The target is a MerR family DNA-binding transcriptional regulator from Pseudonocardiaceae.

Target sequence: MKIGELARTTGVSPRLLRYYEEQGLLVSHRVGTGHRRYAADAPTVVGHIRTLLAAGLPTSVIRGVLPCVTGAGPRLHECVVGVLRDQLRGVDERIGALRQTRAALADLLATAEQHHDTDQDVDQDTPDQRQTAPVVRSVA

Starting minibinder sequence: SSSAAIRARSEAEKEQVRENFARMIAAQVQSMREHLRDRGVDPDDEEAIVQEHRAFMEGKKQELLDIVEEMMREELRQAEQQ

Predicted structure:
Amino acid sequence: MKIGELARTTGVSPRLLRYYEEQGLLVSHRVGTGHRRYAADAPTVVGHIRTLLAAGLPTSVIRGVLPCVTGAGPRLHECVVGVLRDQLRGVDERIGALRQTRAALADLLATAEQHHDTDQDVDQDTPDQRQTAPVVRSVA
Amino acid sequence: SSSAAIRARSEAEKEQVRENFARMIAAQVQSMREHLRDRGVDPDDEEAIVQEHRAFMEGKKQELLDIVEEMMREELRQAEQQ
């Protein structure tokens, strides 16, 4: 397909598509007298590029990963699995950390409400250590 | 737990998303500008390419912010049904 069709199909400007090509992420070839042509799977490749960018990967890493991700079926292998597994583990760790933060805050709030109800009048001046609360932070 | 505490956590999570995307976008944009300048790309073209990339990343940021908001709304619904 021509760059104009690729741009319309992907919603990505010809200028940005050429930037991806310059970065070695997208491949074209010339047909006849000089028009650039892209393979039928080029829209899928552009989609992979943008997904990996949205994950925060630098273009140098994306360049190394794309042959594994875009390779024809029999070459979907160890490098793709290893890299994607590591990225998924990183995403899962961030999700898990957010869930643990949410759970820890909920537990601390519940504890504070109990102490507020029972100790507010007696223990009003600054609690000496929030770190005595680390015992309370032993939540799932 | 109070509705205010749930909302405060959600706002903190959203701020973390904004800070993370700000760092990612800044690093990616710096790399883009370095490459485009090394190639002698016209400054108007450089800016157009950079702004298109920013808009894409801002859209992805907003998708994640919307997820955080949805999680907050679900937590508020569960608290009200207690």

All structures and binding effects described here are computed predictions, and none has been measured.

Step 1 makes the binder edits A12F, H35F and D45E, and predicted affinity rises. On binder helix 1, Phe35 gives up the histidine's hydrogen bond to target Gln23 but still lies against Tyr19, Glu22 and Gln23, a patch that may prefer a nonpolar ring. On helix 2, Glu45 rests against target Arg15 without the former salt bridge, and binder Ala48 joins it there. Phe12 makes no lasting contact. No single edit can take the credit, and all three pass into the parent, the design used for further edits.

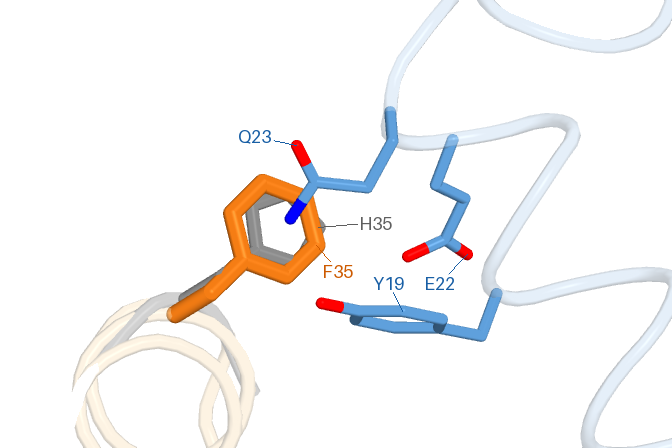
H35F beside target Tyr19, Glu22 and Gln23, with the old side chain gray, the new one orange and target residues blue. Only one of the repeated predictions is pictured each time, with dashes for its possible hydrogen bonds; the discussion ignores those that don't recur across predictions.

Step 2 introduces M24I, Q28R and R39K, and predicted affinity falls sharply. In the parent, Met24 covers target Gly56, Gln28 hydrogen-bonds to the backbone of target Leu53, and Arg39 grazes target Glu22. The variant cannot be placed reliably, so its contacts are unknown, but a long, charged arginine may fit poorly where glutamine meets the backbone.

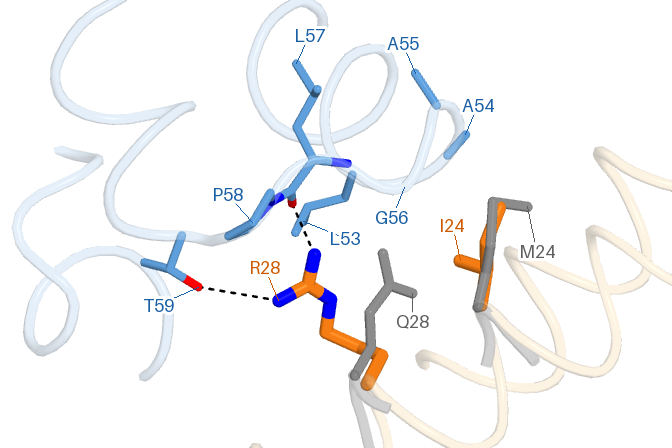
Q28R and M24I near the target stretch from Leu53 to Thr59.

With Q28I, E52S and F56E in step 3, predicted affinity decreases greatly. No dependable binding mode emerges. Isoleucine cannot form the Gln28 hydrogen bond, and serine is probably too short to replace Glu52, which bonds to both the side chain and backbone of target Ser13. F56E also puts a charge where a ring lay against target Arg50 and Ala54.

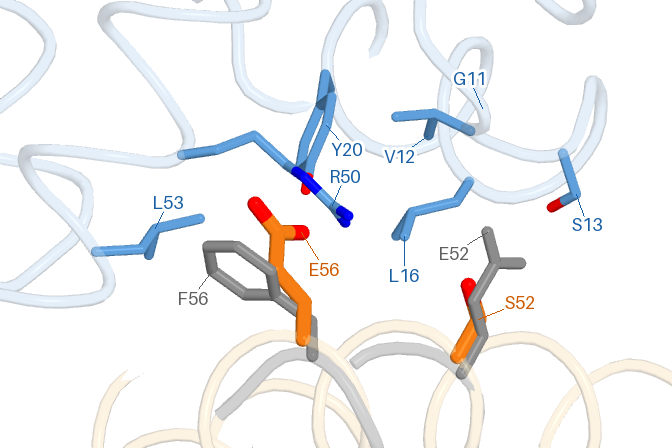
E52S and F56E laid onto the parent's pose, near target Ser13, Leu16, Arg50 and Leu53.

Step 4 combines F21Y, F35Y and E45K, and predicted affinity falls steeply. Tyr21 gains a hydrogen bond to the backbone of target Ala54, and Tyr35 gains one to target Glu22 while leaving Gln23. However, Lys45 brings a positive charge close to target Arg15, and binder Leu36 and Ala48 lose their contacts with target Tyr19 and Arg15, respectively. Repulsion and lost packing plausibly outweigh the new bonds.

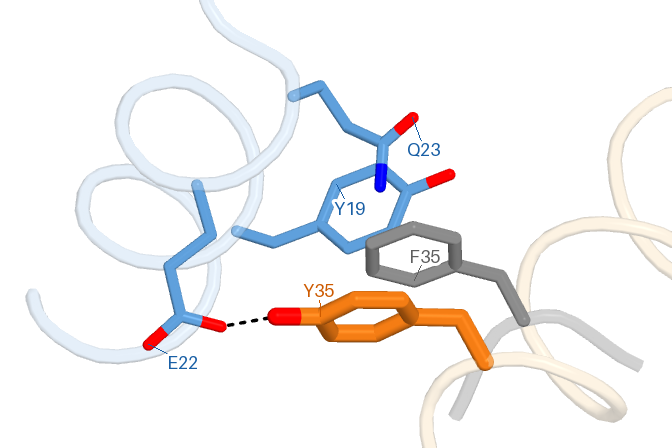
F35Y with target Tyr19, Glu22 and Gln23.

In step 5, Q16A, A26S and S31D increase predicted affinity. None of these helix 1 positions touches the target consistently before or after, so the contacts do not explain the gain. This variant becomes the parent.

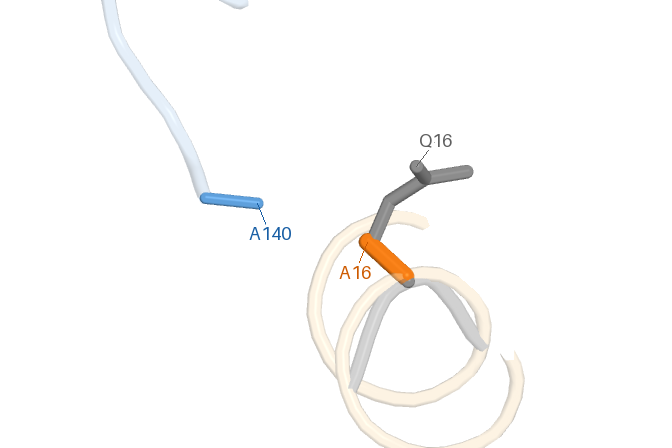
Q16A and target Ala140, with the old binder laid onto the new pose.

Step 6 brings A8G, R9M and F21L, and predicted affinity decreases. Leu21 loses the phenylalanine's faint contact with target Ala54 and the binder shifts, while positions 8 and 9 stay unengaged. Glycine may also destabilize the helix.

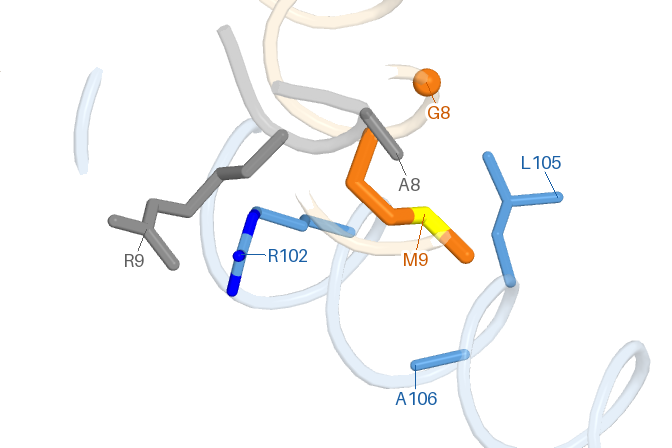
R9M and A8G near target Arg102, Leu105 and Ala106, with the old binder laid onto the new pose.

After R9E, Q30A, F35H and K60R in step 7, predicted affinity falls far below the parent's. His35 recovers its hydrogen bond to target Gln23 but leaves Glu22, and binder Ile49 separates from target Tyr19. Arg60 meets target Ala54 as lysine did, and the other two edits make no stable contact. Packing around this patch may matter more than the hydrogen bond.

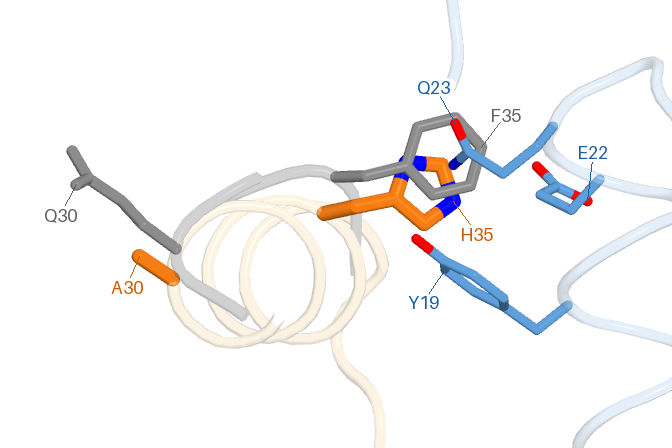
F35H and Q30A, shown with target Tyr19, Glu22 and Gln23.

Step 8, with E13Y, Q28H and H53W, gives a large decrease in predicted affinity. The parent holds target Leu53 through both Gln28 and His53. Larger rings could crowd this site, although the variant's placement is too uncertain to show it.

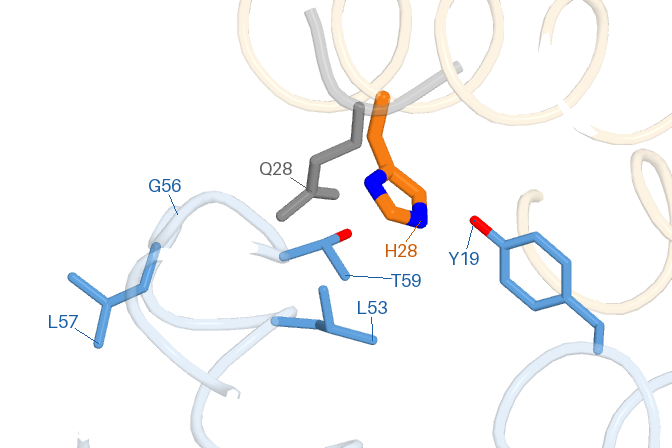
Q28H among target Tyr19, Leu53, Gly56, Leu57 and Thr59.

Step 9 applies N20E, M24I and V29S, and predicted affinity is essentially unchanged. Glu20 forms a new salt bridge with target Arg94, Ile24 takes over the methionine's contact with target Gly56, and position 29 stays off the interface. The added charge pair brings no net gain in this combination, and the parent is retained.

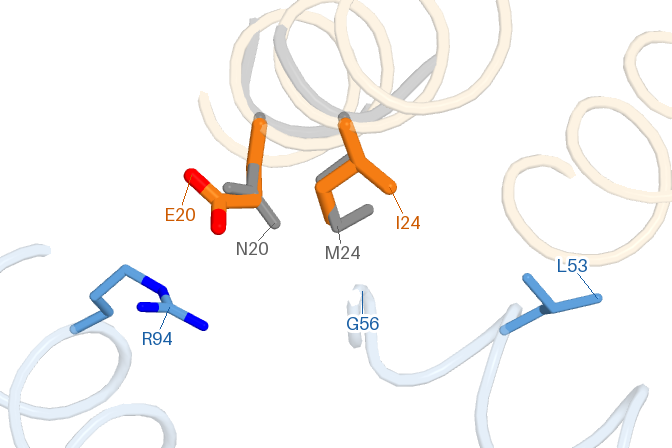
M24I and N20E with target Leu53, Gly56 and Arg94, the old binder overlaid on the new pose.

Under S3E, M24I and Q30S in step 10, predicted affinity holds about level, and the edits are not kept. Only Ile24 touches the target, again at Gly56, which suggests that either hydrophobic side chain serves there.

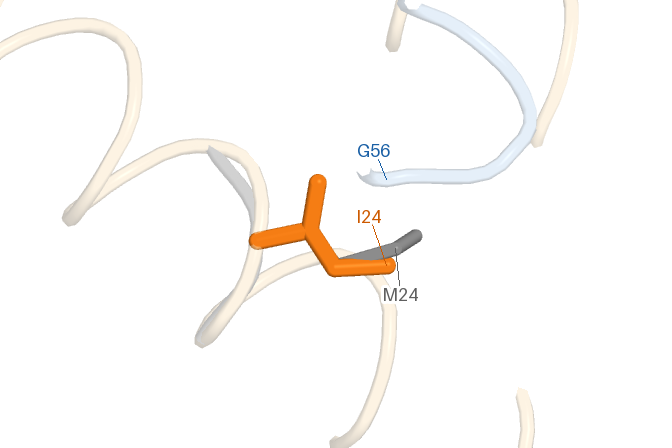
M24I beside target Gly56, the old binder overlaid on the new pose.

Step 11 makes R9L, L36W and F56E, and predicted affinity falls heavily. The complex has no trustworthy arrangement. Tryptophan may be too large for the place Leu36 occupies against target Tyr19, and F56E again removes the ring that covers target Arg50 and Ala54.

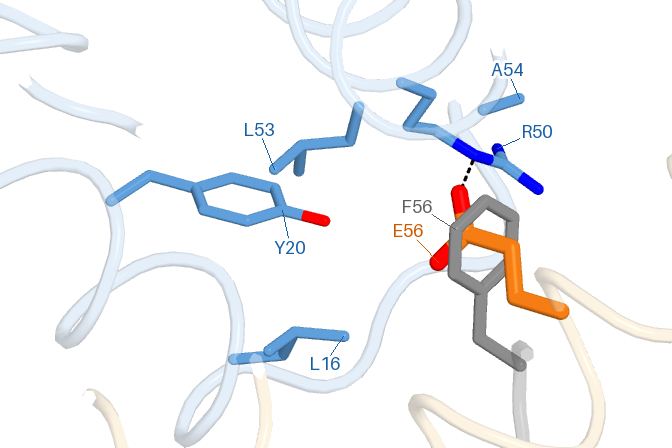
F56E among target Leu16, Tyr20, Arg50, Leu53 and Ala54.

In step 12, S1F, F12G, L36F and I49Y decrease predicted affinity sharply. Phe36 still reaches target Tyr19, but Tyr49 keeps only target Arg15, whereas isoleucine spanned both. That loss may contribute, as may a flexible glycine within helix 1.

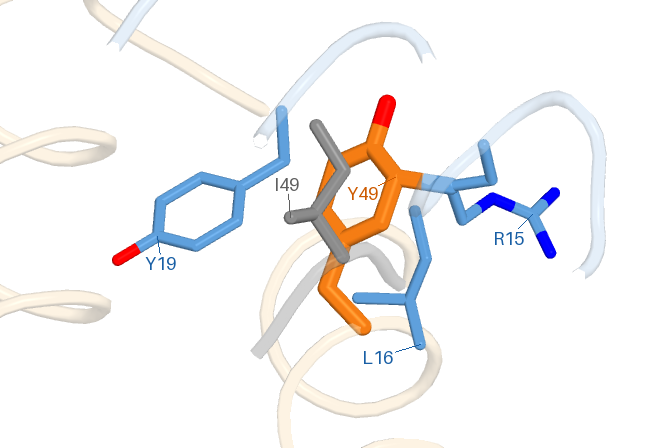
I49Y with target Arg15, Leu16 and Tyr19.

Step 13 introduces Q28M, L36V and R39A, and predicted affinity falls by a wide margin. The bound position is uncertain, so the explanation rests on the parent. Methionine lacks the amide that bonds to target Leu53, and the shorter Val36 and Ala39 would offer less to target Tyr19 and Glu22.

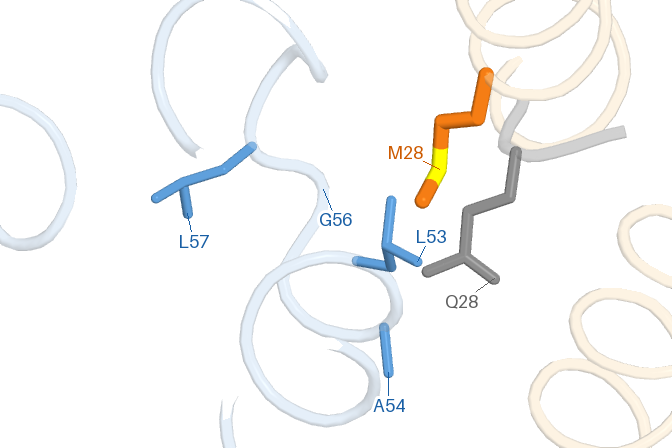
Q28M near target Leu53, Ala54, Gly56 and Leu57.

With R9K, Q28S and F35R in step 14, predicted affinity decreases steeply. Ser28 no longer reaches the backbone of target Leu53. Arg35 hydrogen-bonds to target Gln23 but leaves Tyr19 and Glu22 and approaches the like charge of target Arg63. Binder Ile49 also loses target Tyr19, and closer contact between binder Arg39 and target Glu22 apparently does not compensate.

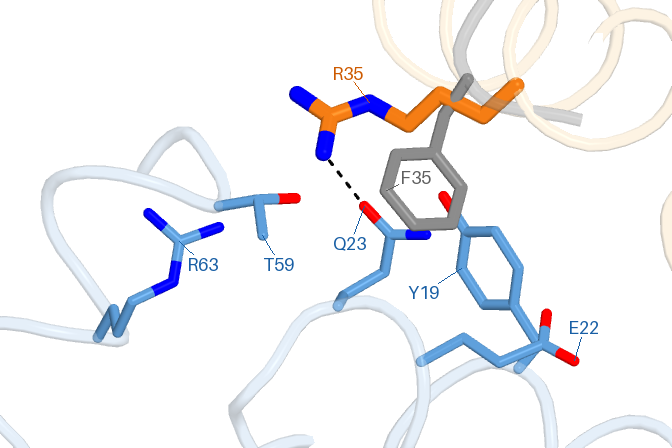
F35R with target Tyr19, Glu22, Gln23, Thr59 and Arg63.

Step 15 combines R9I, F21W and F35L, and predicted affinity falls greatly. Leu35 keeps the phenylalanine's partners, and Trp21 still only brushes target Ala54. The binder shifts, bringing its Ile9 and Glu13 to target Arg102 and its Ala5 to target Leu109. These contacts do not account for the loss.

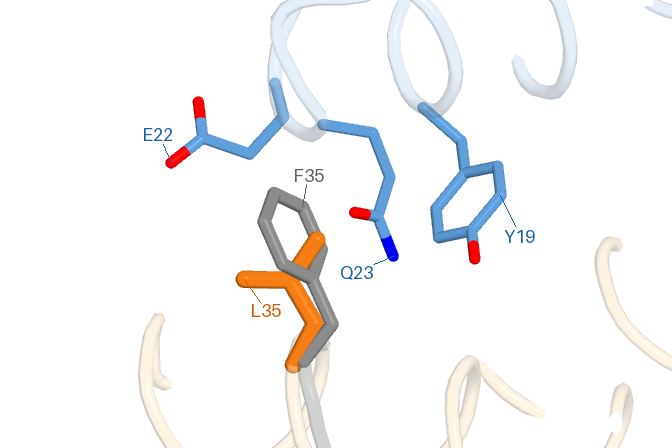
F35L beside target Tyr19, Glu22 and Gln23, with the old binder laid onto the new pose.

Step 16 applies R9E, E15L, E19V and N20E, and predicted affinity rises. These previously unengaged positions now meet a further helical surface of the target. Leu15 and Val19 replace acidic residues and lie against target Leu98, while Glu9 and Glu20 form salt bridges with target Arg99 and Arg94, respectively. Glu20 also touches target Val91, and binder Phe12 settles against target Ile95 and Arg99. R9E and N20E each appeared earlier without a gain, so the benefit may depend on pairing the charges with a hydrophobic center. All four edits enter the parent.

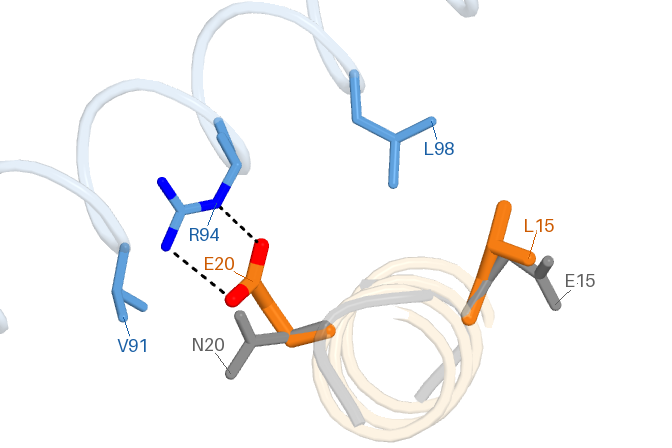
N20E and E15L with target Val91, Arg94 and Leu98, the old binder overlaid on the new pose.

After F12L, A16I and F35H in step 17, predicted affinity decreases. Leu12 keeps target Arg99 and Arg102 but releases Ile95 and Leu98, which binder Ile16 now covers. Binder Leu15 and Glu20 lose target Leu98 and Val91, respectively, and His35 again trades contact with target Glu22 for a bond to Gln23. The added isoleucine seems unable to make up for the two phenylalanines.

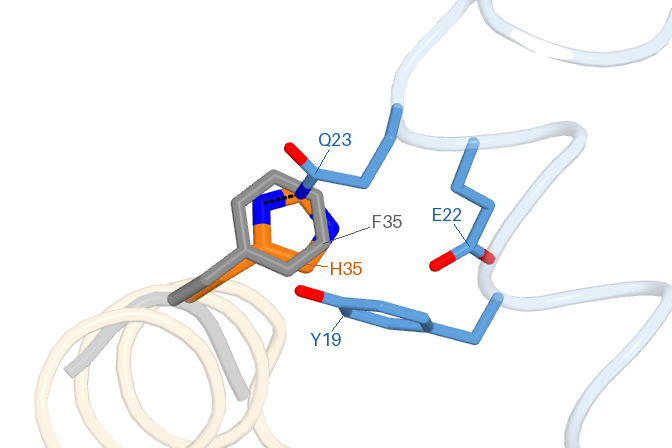
F35H against target Tyr19, Glu22 and Gln23.

Step 18, with E9M, F12M and E45A, produces a large fall in predicted affinity. Met9 touches target Arg102 in place of the salt bridge to Arg99, and Met12 leaves target Ile95, Leu98 and Arg99, lying against Arg102 and Leu105. Ala45 hardly reaches target Arg15, and binder Leu15 and Glu20 lose the same partners as in step 17. The cost is probably spread over both binder helices.

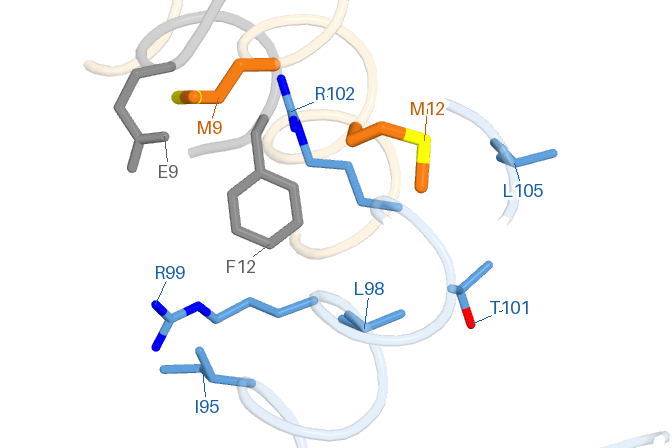
F12M and E9M near target Ile95, Leu98, Arg99, Arg102 and Leu105.

In step 19, F12K, L15E and R23Y decrease predicted affinity sharply. All three positions disengage, and binder Glu9 and Glu20 lose their target partners too. R23Y removes a positive charge near target Arg94, but any relief is likely outweighed by placing charges where hydrophobic side chains covered target Ile95 and Leu98.

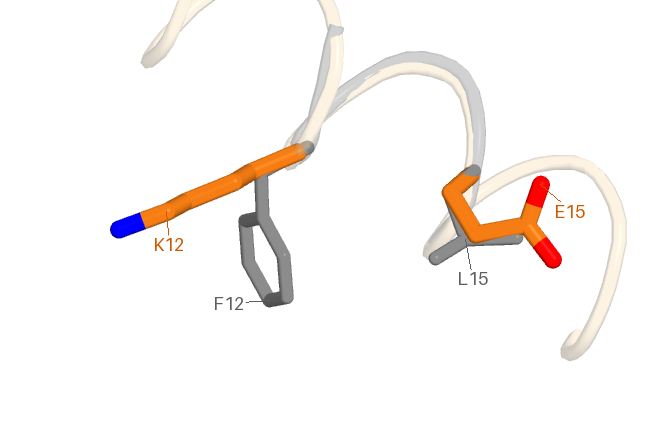
F12K and L15E, with the old binder laid onto the new pose and no target residue near enough to draw.

The best design overall comes from step 16, with predicted affinity far above that of the start and a confidently modelled interface. It carries R9E, A12F, E15L, Q16A, E19V, N20E, A26S, S31D, H35F and D45E.

Final sequence: SSSAAIRAESEFEKLAVRVEFARMISAQVQDMREFLRDRGVDPDEEEAIVQEHRAFMEGKKQELLDIVEEMMREELRQAEQQ

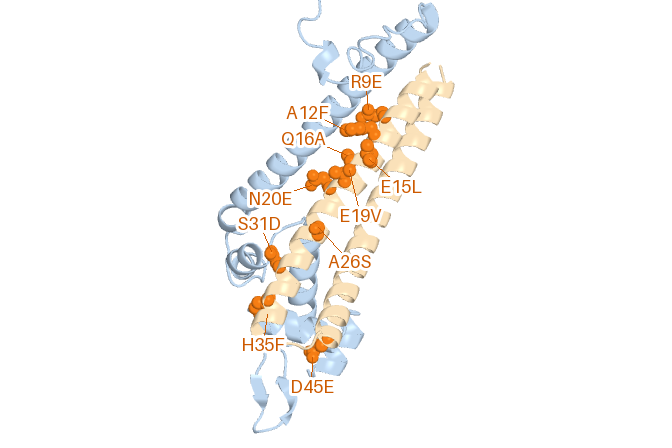
The whole final complex, with the target pale blue, the binder pale orange and side chains that differ from the start as orange spheres.

The predictions favor a binder that covers three areas of this target, although each preference is inferred from edits made in groups. Around target Tyr19, they favor phenylalanine at binder position 35, supported by the nonpolar Met32, Leu36 and Ile49. At the edges of this patch, binder Arg39 pairs with target Glu22, an acidic residue at 45 faces target Arg15, and binder Glu52 hydrogen-bonds to target Ser13. Around target Leu53 to Gly56, they favor glutamine at binder position 28 for its bond to the backbone, methionine or isoleucine at 24, and packing from His53, Phe56, Met57 and Lys60. Along target Val91 to Arg102, they favor a hydrophobic center of binder Phe12, Leu15 and Val19, flanked by Glu9 and Glu20 to meet the target's arginines.

The predictions disfavor replacing binder Gln28 or Phe35, putting larger rings at 36, 49 or 53, adding charge at 12, 15 or 56, and setting a positive residue opposite target Arg15. They also argue against gaining a hydrogen bond at the expense of existing hydrophobic packing.